Fitting a nanobody to the charged loops of a thioredoxin family protein

A surface made of charged side chains and glycine-rich loops is awkward to bind. Charges give up favorable contact with water when they are covered, so they need partners, while glycines offer little to grip besides backbone. The site considered here, on a thioredoxin family protein from a Gemmatimonadota bacterium, posed both problems.

The target sequence: MKRAIELVYFEGCPHAIVARERVAEAMRSCGLQEEWTEWDLMDAKTPDWAKRFGSPTVLVDGEDVTGAGPGASAMACRADGAPSTSVIVKALVDW

The starting nanobody: QVQLVESGGALVQPGGSLRLSCAASGFTVSDYSMRWYRQAPGKEREWVAGMRPRTGSTSYEDSVKGRFTISRDDARNTVYLQMNSLKPEDTAVYYCNVRVGGEYWGQGTQVTVSS

This is the structural model for those sequences.
Amino acid sequence: MKRAIELVYFEGCPHAIVARERVAEAMRSCGLQEEWTEWDLMDAKTPDWAKRFGSPTVLVDGEDVTGAGPGASAMACRADGAPSTSVIVKALVDW
Amino acid sequence: QVQLVESGGALVQPGGSLRLSCAASGFTVSDYSMRWYRQAPGKEREWVAGMRPRTGSTSYEDSVKGRFTISRDDARNTVYLQMNSLKPEDTAVYYCNVRVGGEYWGQGTQVTVSS
Repeated sequence: MKRAIELVYFEGCPHAIVARERVAEAMRSCGLQEEWTEWDLMDAKTPDWAKRFGSPTVLVDGEDVTGAGPGASAMACRADGAPSTSVIVKALVDW
Repeated sequence: QVQLVESGGALVQPGGSLRLSCAASGFTVSDYSMRWYRQAPGKEREWVAGMRPRTGSTSYEDSVKGRFTISRDDARNTVYLQMNSLKPEDTAVYYCNVRVGGEYWGQGTQVTVSS
């Protein structure tokens, strides 16, 4: 079953690079192609639904892998930083 | 606070239909994955159906595919499980589930399929 992976970020957030690296690592460990959608919160074309999240947010099938949900850190650099690789892997393999 | 309240469980004949409801409060159902589980006597709780946030794409456990349909009413903040062609093996307590930081469950609703 193909999973939709999305990364919501903005460039000024120091955790965004770490999140990108961990998404790639998680996908490799699951044998998946390293393909995902990125949404830059500072880009005018980024849809309004994405702006309900902070940077970085890793979404698997539209759901934040940390369980925080939309609105908790909207448009902010998240204090909890990038999710761990193991949290991302769990989201990729669990329903 | 997050709360899930299931309803609609009943005693039905094999081949019958039921619609379960999961009324949610404390969060918006379209923002999270909503899930139905069931637990038969003496068995572990098992996943039945799920609905993804935003897009509402669905997935089902193999034994219920084609018979059960999960749906969502965003205006009422409610999730449903339409159960058709019910079989005795569908007898279980049905639970609604969400992860909003922590994991939350409703109280469950009993479905009994018996002639």

Every structure and binding outcome described here came from computation, and none was measured. Residues are numbered sequentially along each chain, without antibody-specific numbering.

In the starting model, the binder's CDR1 and CDR2 loops met the target's Asp61, Gly62 and Glu63 and its terminal Trp95, while CDR3 reached the target's Gly67. In each round, a script applied one or more swaps to the best design so far.

Round 1 made R54S+S59G+G101S, and predicted affinity was lower. In CDR2, the binder's Arg54 had formed a salt bridge with the target's Glu6 and rested against Trp49, while its Ser59 had hydrogen-bonded to the target's Trp95. Shorter side chains would probably forfeit those contacts, but the variant could not be placed reliably, and no single swap can be blamed.

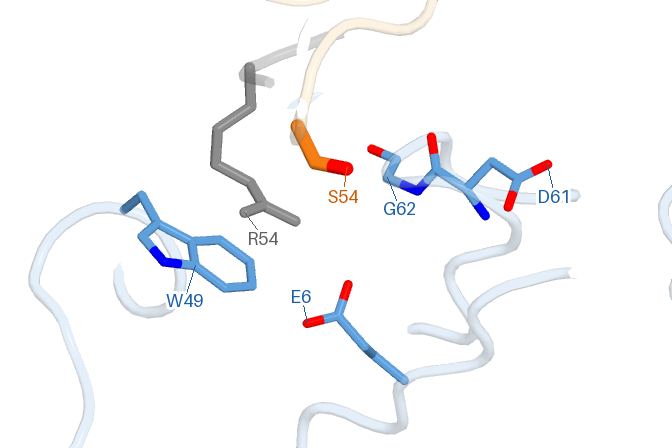
R54S, overlaid on the earlier pose near the target's Glu6 and Trp49, with the old side chain gray, the new one orange and target residues blue. Here and below, any dashes link polar atoms that lie close in one sampled model; the description keeps to bonds found in a majority of the models.

With R35Y+R52Y+R99T in round 2, computed binding went down sharply. The binder's Arg35 and Arg52 had paired with the target's Glu63 and Asp61, respectively, while its Arg99 only grazed the surface. Removing three positive charges beside an acidic loop was a plausible cause, although there was no trustworthy pose to check.

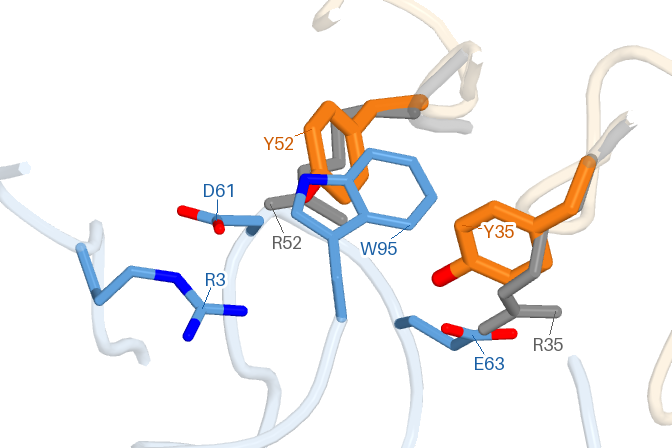
R52Y and R35Y, overlaid on the earlier pose near the target's Asp61, Glu63 and Trp95.

Round 3 tried G101R alone, and predicted affinity was higher. This CDR3 position kept its backbone hydrogen bond to the target's Gly67, and the new side chain lay against Ala68 and formed a salt bridge with Asp80, despite the nearby Arg78. Elsewhere, the binder's Tyr32 and Arg35 gained hydrogen bonds to the target backbone and Ser59 lost its bond to Trp95, so the benefit may have been partly indirect. This became the best design so far.

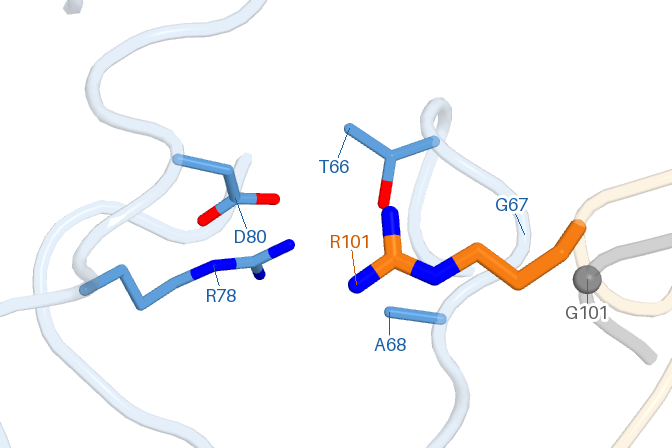
G101R beside the target's Gly67, Ala68, Arg78 and Asp80.

S33T+R52P+P53A, in round 4, brought computed binding down. The binder's Thr33 preserved serine's hydrogen bonds to the target's Glu63, and Ala53 added a backbone bond to Asp61. Pro52, however, hardly reached Asp61, where arginine had bridged to both acids and touched Trp95. That loss may have outweighed the gains, which included a salt bridge from the binder's Arg99 to the target's Asp94.

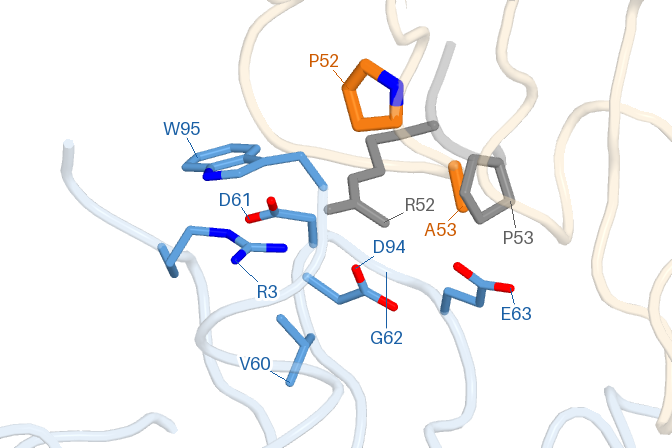
R52P and P53A near the target's Asp61, Gly62 and Glu63.

Round 5 made the single swap D31S, and predicted affinity was far lower. In CDR1, the binder's Asp31 had formed a salt bridge with the target's own Arg52, a helix residue, and leaned on Pro70. The variant had no dependable pose, but serine is shorter and uncharged, which suggests that the charge pair was an important anchor.

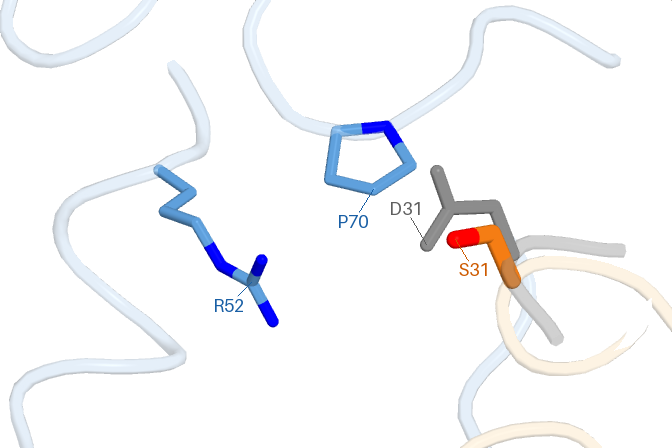
D31S with the target's Arg52 and Pro70.

Computed binding went down for S33N+M51L+R101F in round 6. The binder's Asn33 kept the backbone hydrogen bond to the target's Glu63 but lost the side-chain one, and Leu51 gave up methionine's faint touch on Trp95. Phe101 covered the target's Gly67 and Ala68 but could not pair with Asp80. The cost may have been spread among these losses.

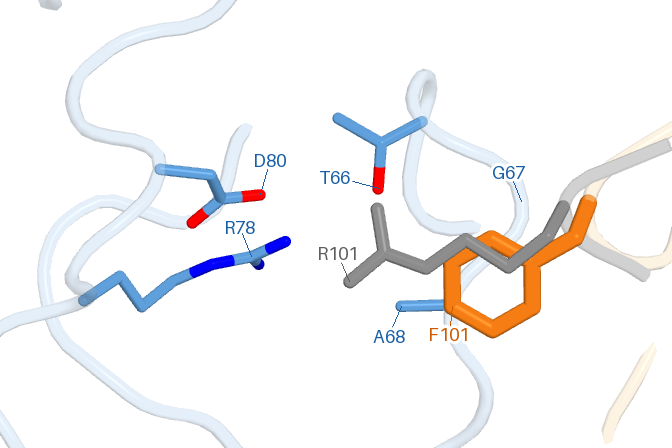
R101F near the target's Gly67, Ala68 and Asp80.

Round 7 combined D31I+R99T+R101H, and predicted affinity was much lower. The swaps removed the side chains that had paired with the target's Arg52 and Asp80, along with the arginine that had bonded to the backbone of Trp95. No reliable pose emerged. Given round 5, losing the binder's Asp31 might have been enough by itself.

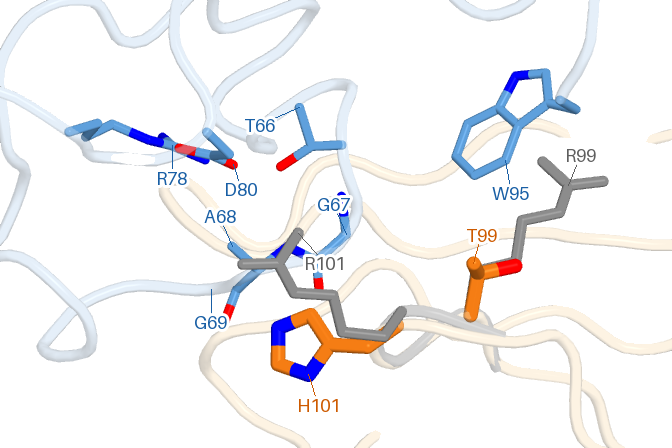
R101H and R99T, overlaid on the earlier pose near the target's Gly67, Asp80 and Trp95.

In round 8, Y32F+R52H+S59Y sent computed binding up. The binder's Phe32 stayed against the target's Gly69, without tyrosine's hydrogen bond to Ala68. His52 gave up arginine's salt bridges but settled against the target's Asp61 and Gly62, bonded to the Gly62 backbone, and no longer put a like charge beside Arg3. Tyr59 spread across the target's Met1, Asp61 and Trp95. Closer fit and less repulsion may have paid for the lost polar contacts, including those from the binder's Ser33 to Glu63. All three swaps were carried forward.

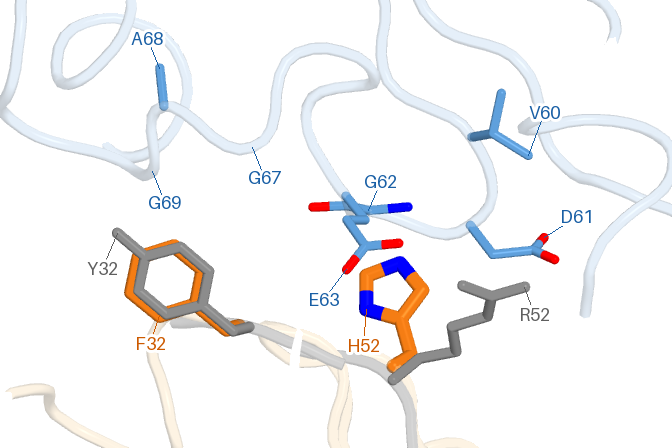
R52H and Y32F along the target's Asp61, Gly62 and Gly69.

Round 9 tried G50S, and predicted affinity was essentially unchanged. Glycine at this CDR2 position had made no lasting contact, and serine only brushed the target's Trp95. The binder's Ser33 regained its backbone bond to Glu63, with no evident benefit. The swap was not kept.

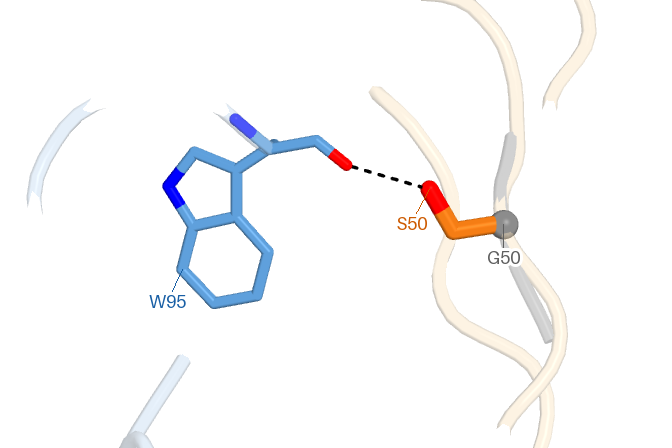
G50S near the target's Trp95.

S33A followed in round 10, and computed binding went down. Serine and alanine both rested against the target's Glu63, so the contacts did not explain the drop. A polar side chain may simply suit this acidic neighborhood better than a methyl group.

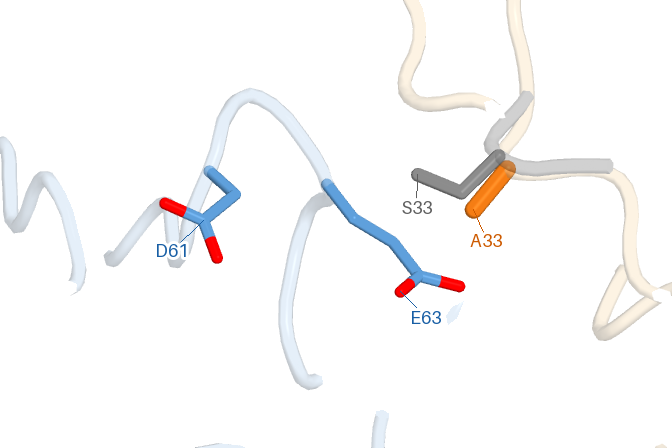
S33A beside the target's Asp61 and Glu63.

For F32Y+P53S+R101F in round 11, predicted affinity was far lower. The binder's Phe32, Pro53 and Arg101 had lain against the target's Gly69, Gly62 and Ala68, respectively. Replacing proline could have loosened CDR2, but with three swaps and no credible pose the cause stayed open.

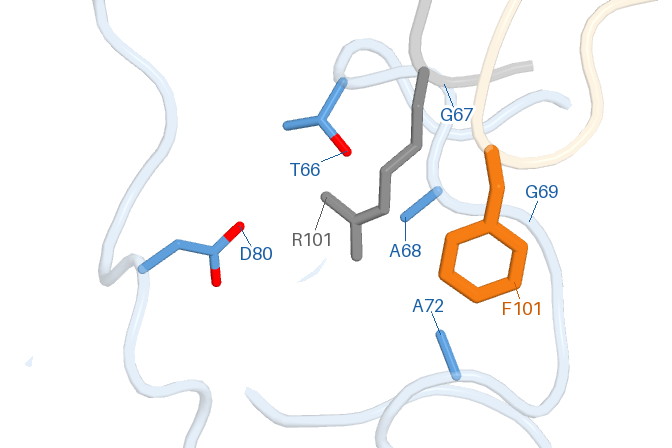
R101F near the target's Gly67, Ala68 and Gly69.

Round 12 made S33R+Y59T+V100Y, and computed binding went up. Where serine had touched only the target's Glu63, Arg33 also formed a salt bridge with Asp61 and hydrogen-bonded to the backbone of Trp95, though it came near Arg3. The smaller Thr59 let go of Asp61 but kept Met1 and Trp95, and Tyr100, like valine, only skimmed the target. The binder's framework Trp47 also gained a bond to the Trp95 backbone. Restoring a positive partner for Asp61 was the likeliest source of the gain, although that swap was not tested alone. This became the best design so far.

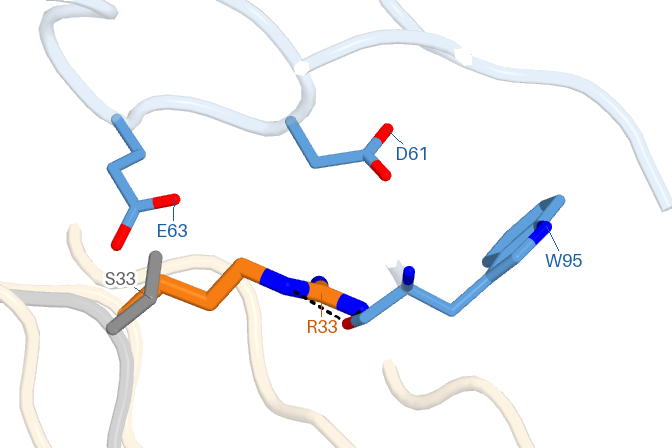
S33R among the target's Asp61, Glu63 and Trp95.

Y100Q, in round 13, left predicted affinity about level. Tyrosine had grazed the target's Gly67 and Ala68, and glutamine grazed only Gly67. The ring apparently contributed little, but tyrosine stayed in the design.

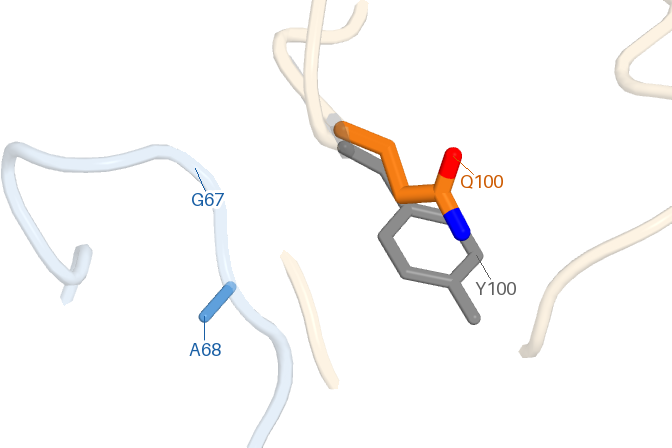
Y100Q near the target's Gly67 and Ala68.

Round 14 reversed an earlier swap with R101G, and computed binding held steady. Glycine lost contact with the target's Ala68 but kept the backbone bond to Gly67. The salt bridge to Asp80 had already disappeared from the best design so far, which may explain why an arginine that helped in round 3 was now dispensable. It was nevertheless retained.

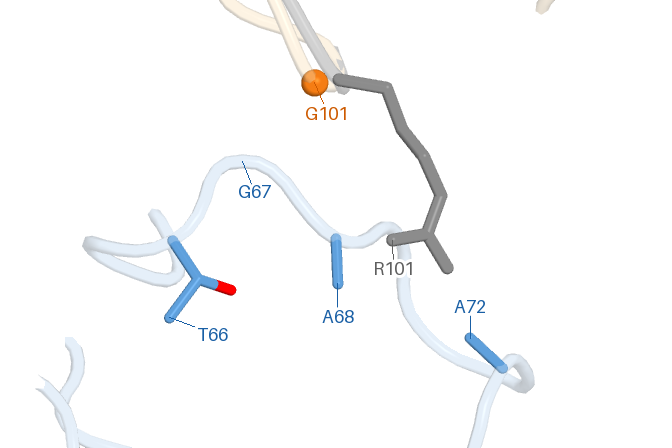
R101G beside the target's Gly67 and Ala68.

Predicted affinity was lower with R33H+T59M+R101F in round 15. The binder's His33 bonded to the backbone of the target's Asp61 but lost the salt bridge and the bond to Trp95, and Trp47 lost its bond to Trp95 too. Met59 traded the target's Met1 for Asp61, while Phe101 kept the Gly67 bond. The losses around position 33 seemed the most likely cause.

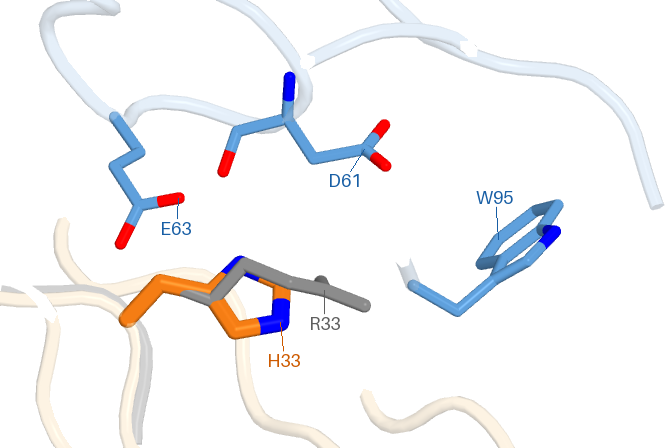
R33H with the target's Asp61, Glu63 and Trp95.

Round 16 tried Y100L, and computed binding stayed about the same. Leucine made only glancing contact with the target's Gly67. Aromatic, polar and aliphatic side chains had now fared alike here, as expected at the rim of an interface. The swap was set aside.

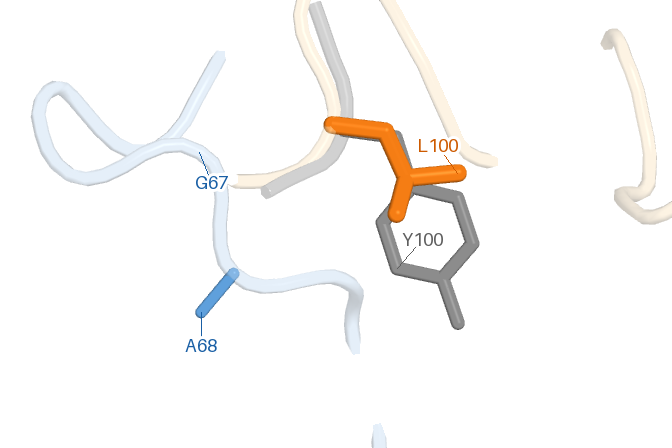
Y100L near the target's Gly67 and Ala68.

Round 17 combined F32Y+R33K+R99I, and predicted affinity was much lower. The binder's Tyr32 touched the target's Pro70 as well as Gly69. Lys33 kept the bond to Trp95 but missed Asp61 while remaining near Arg3, and Ile99 largely withdrew from Glu63. The binder's His52 also lost its hold on Gly62. Leaving the acidic loop less well covered probably mattered, though the blame could not be divided among the swaps.

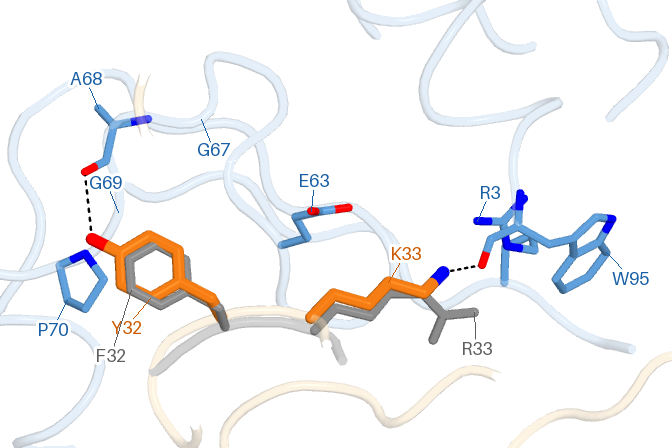
R33K and F32Y near the target's Arg3, Glu63, Gly69 and Trp95.

The best design overall came from round 12. It differed from the start by Y32F+S33R+R52H+S59T+V100Y+G101R, its predicted affinity was far higher, and its interface was modelled with confidence.

The final sequence: QVQLVESGGALVQPGGSLRLSCAASGFTVSDFRMRWYRQAPGKEREWVAGMHPRTGSTTYEDSVKGRFTISRDDARNTVYLQMNSLKPEDTAVYYCNVRYRGEYWGQGTQVTVSS

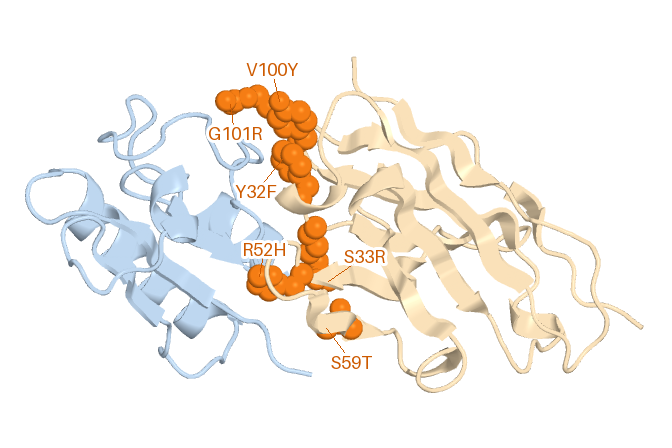
The final complex, with the target pale blue, the binder pale orange and the side chains that differ from the start as orange spheres.

The predictions favored matching charges at several points on this target. The clearest case was the binder's Asp31, facing the target's Arg52. Arginines at binder positions 33 and 35 answered the target's Asp61 and Glu63, and Arg54 answered Glu6. Around them, the favored design had histidine at 52 and proline at 53 against the target's Gly62, an aromatic ring at 32 over Gly69, and Trp47 and Thr59 against Met1 and Trp95. In CDR3, position 101 held Gly67 through its backbone, with either arginine or glycine in the final setting, and position 100 tolerated varied side chains.

The predictions argued against removing the acid at binder position 31 or putting alanine at 33. With less certainty, since these swaps came in groups, they also disfavored histidine or lysine in place of Arg33, phenylalanine at 101, and the loss of Pro53 or of the arginines at 35, 54 and 99. Above all, they favored giving the target's exposed charges a partner while fitting closely against the backbone of its loops.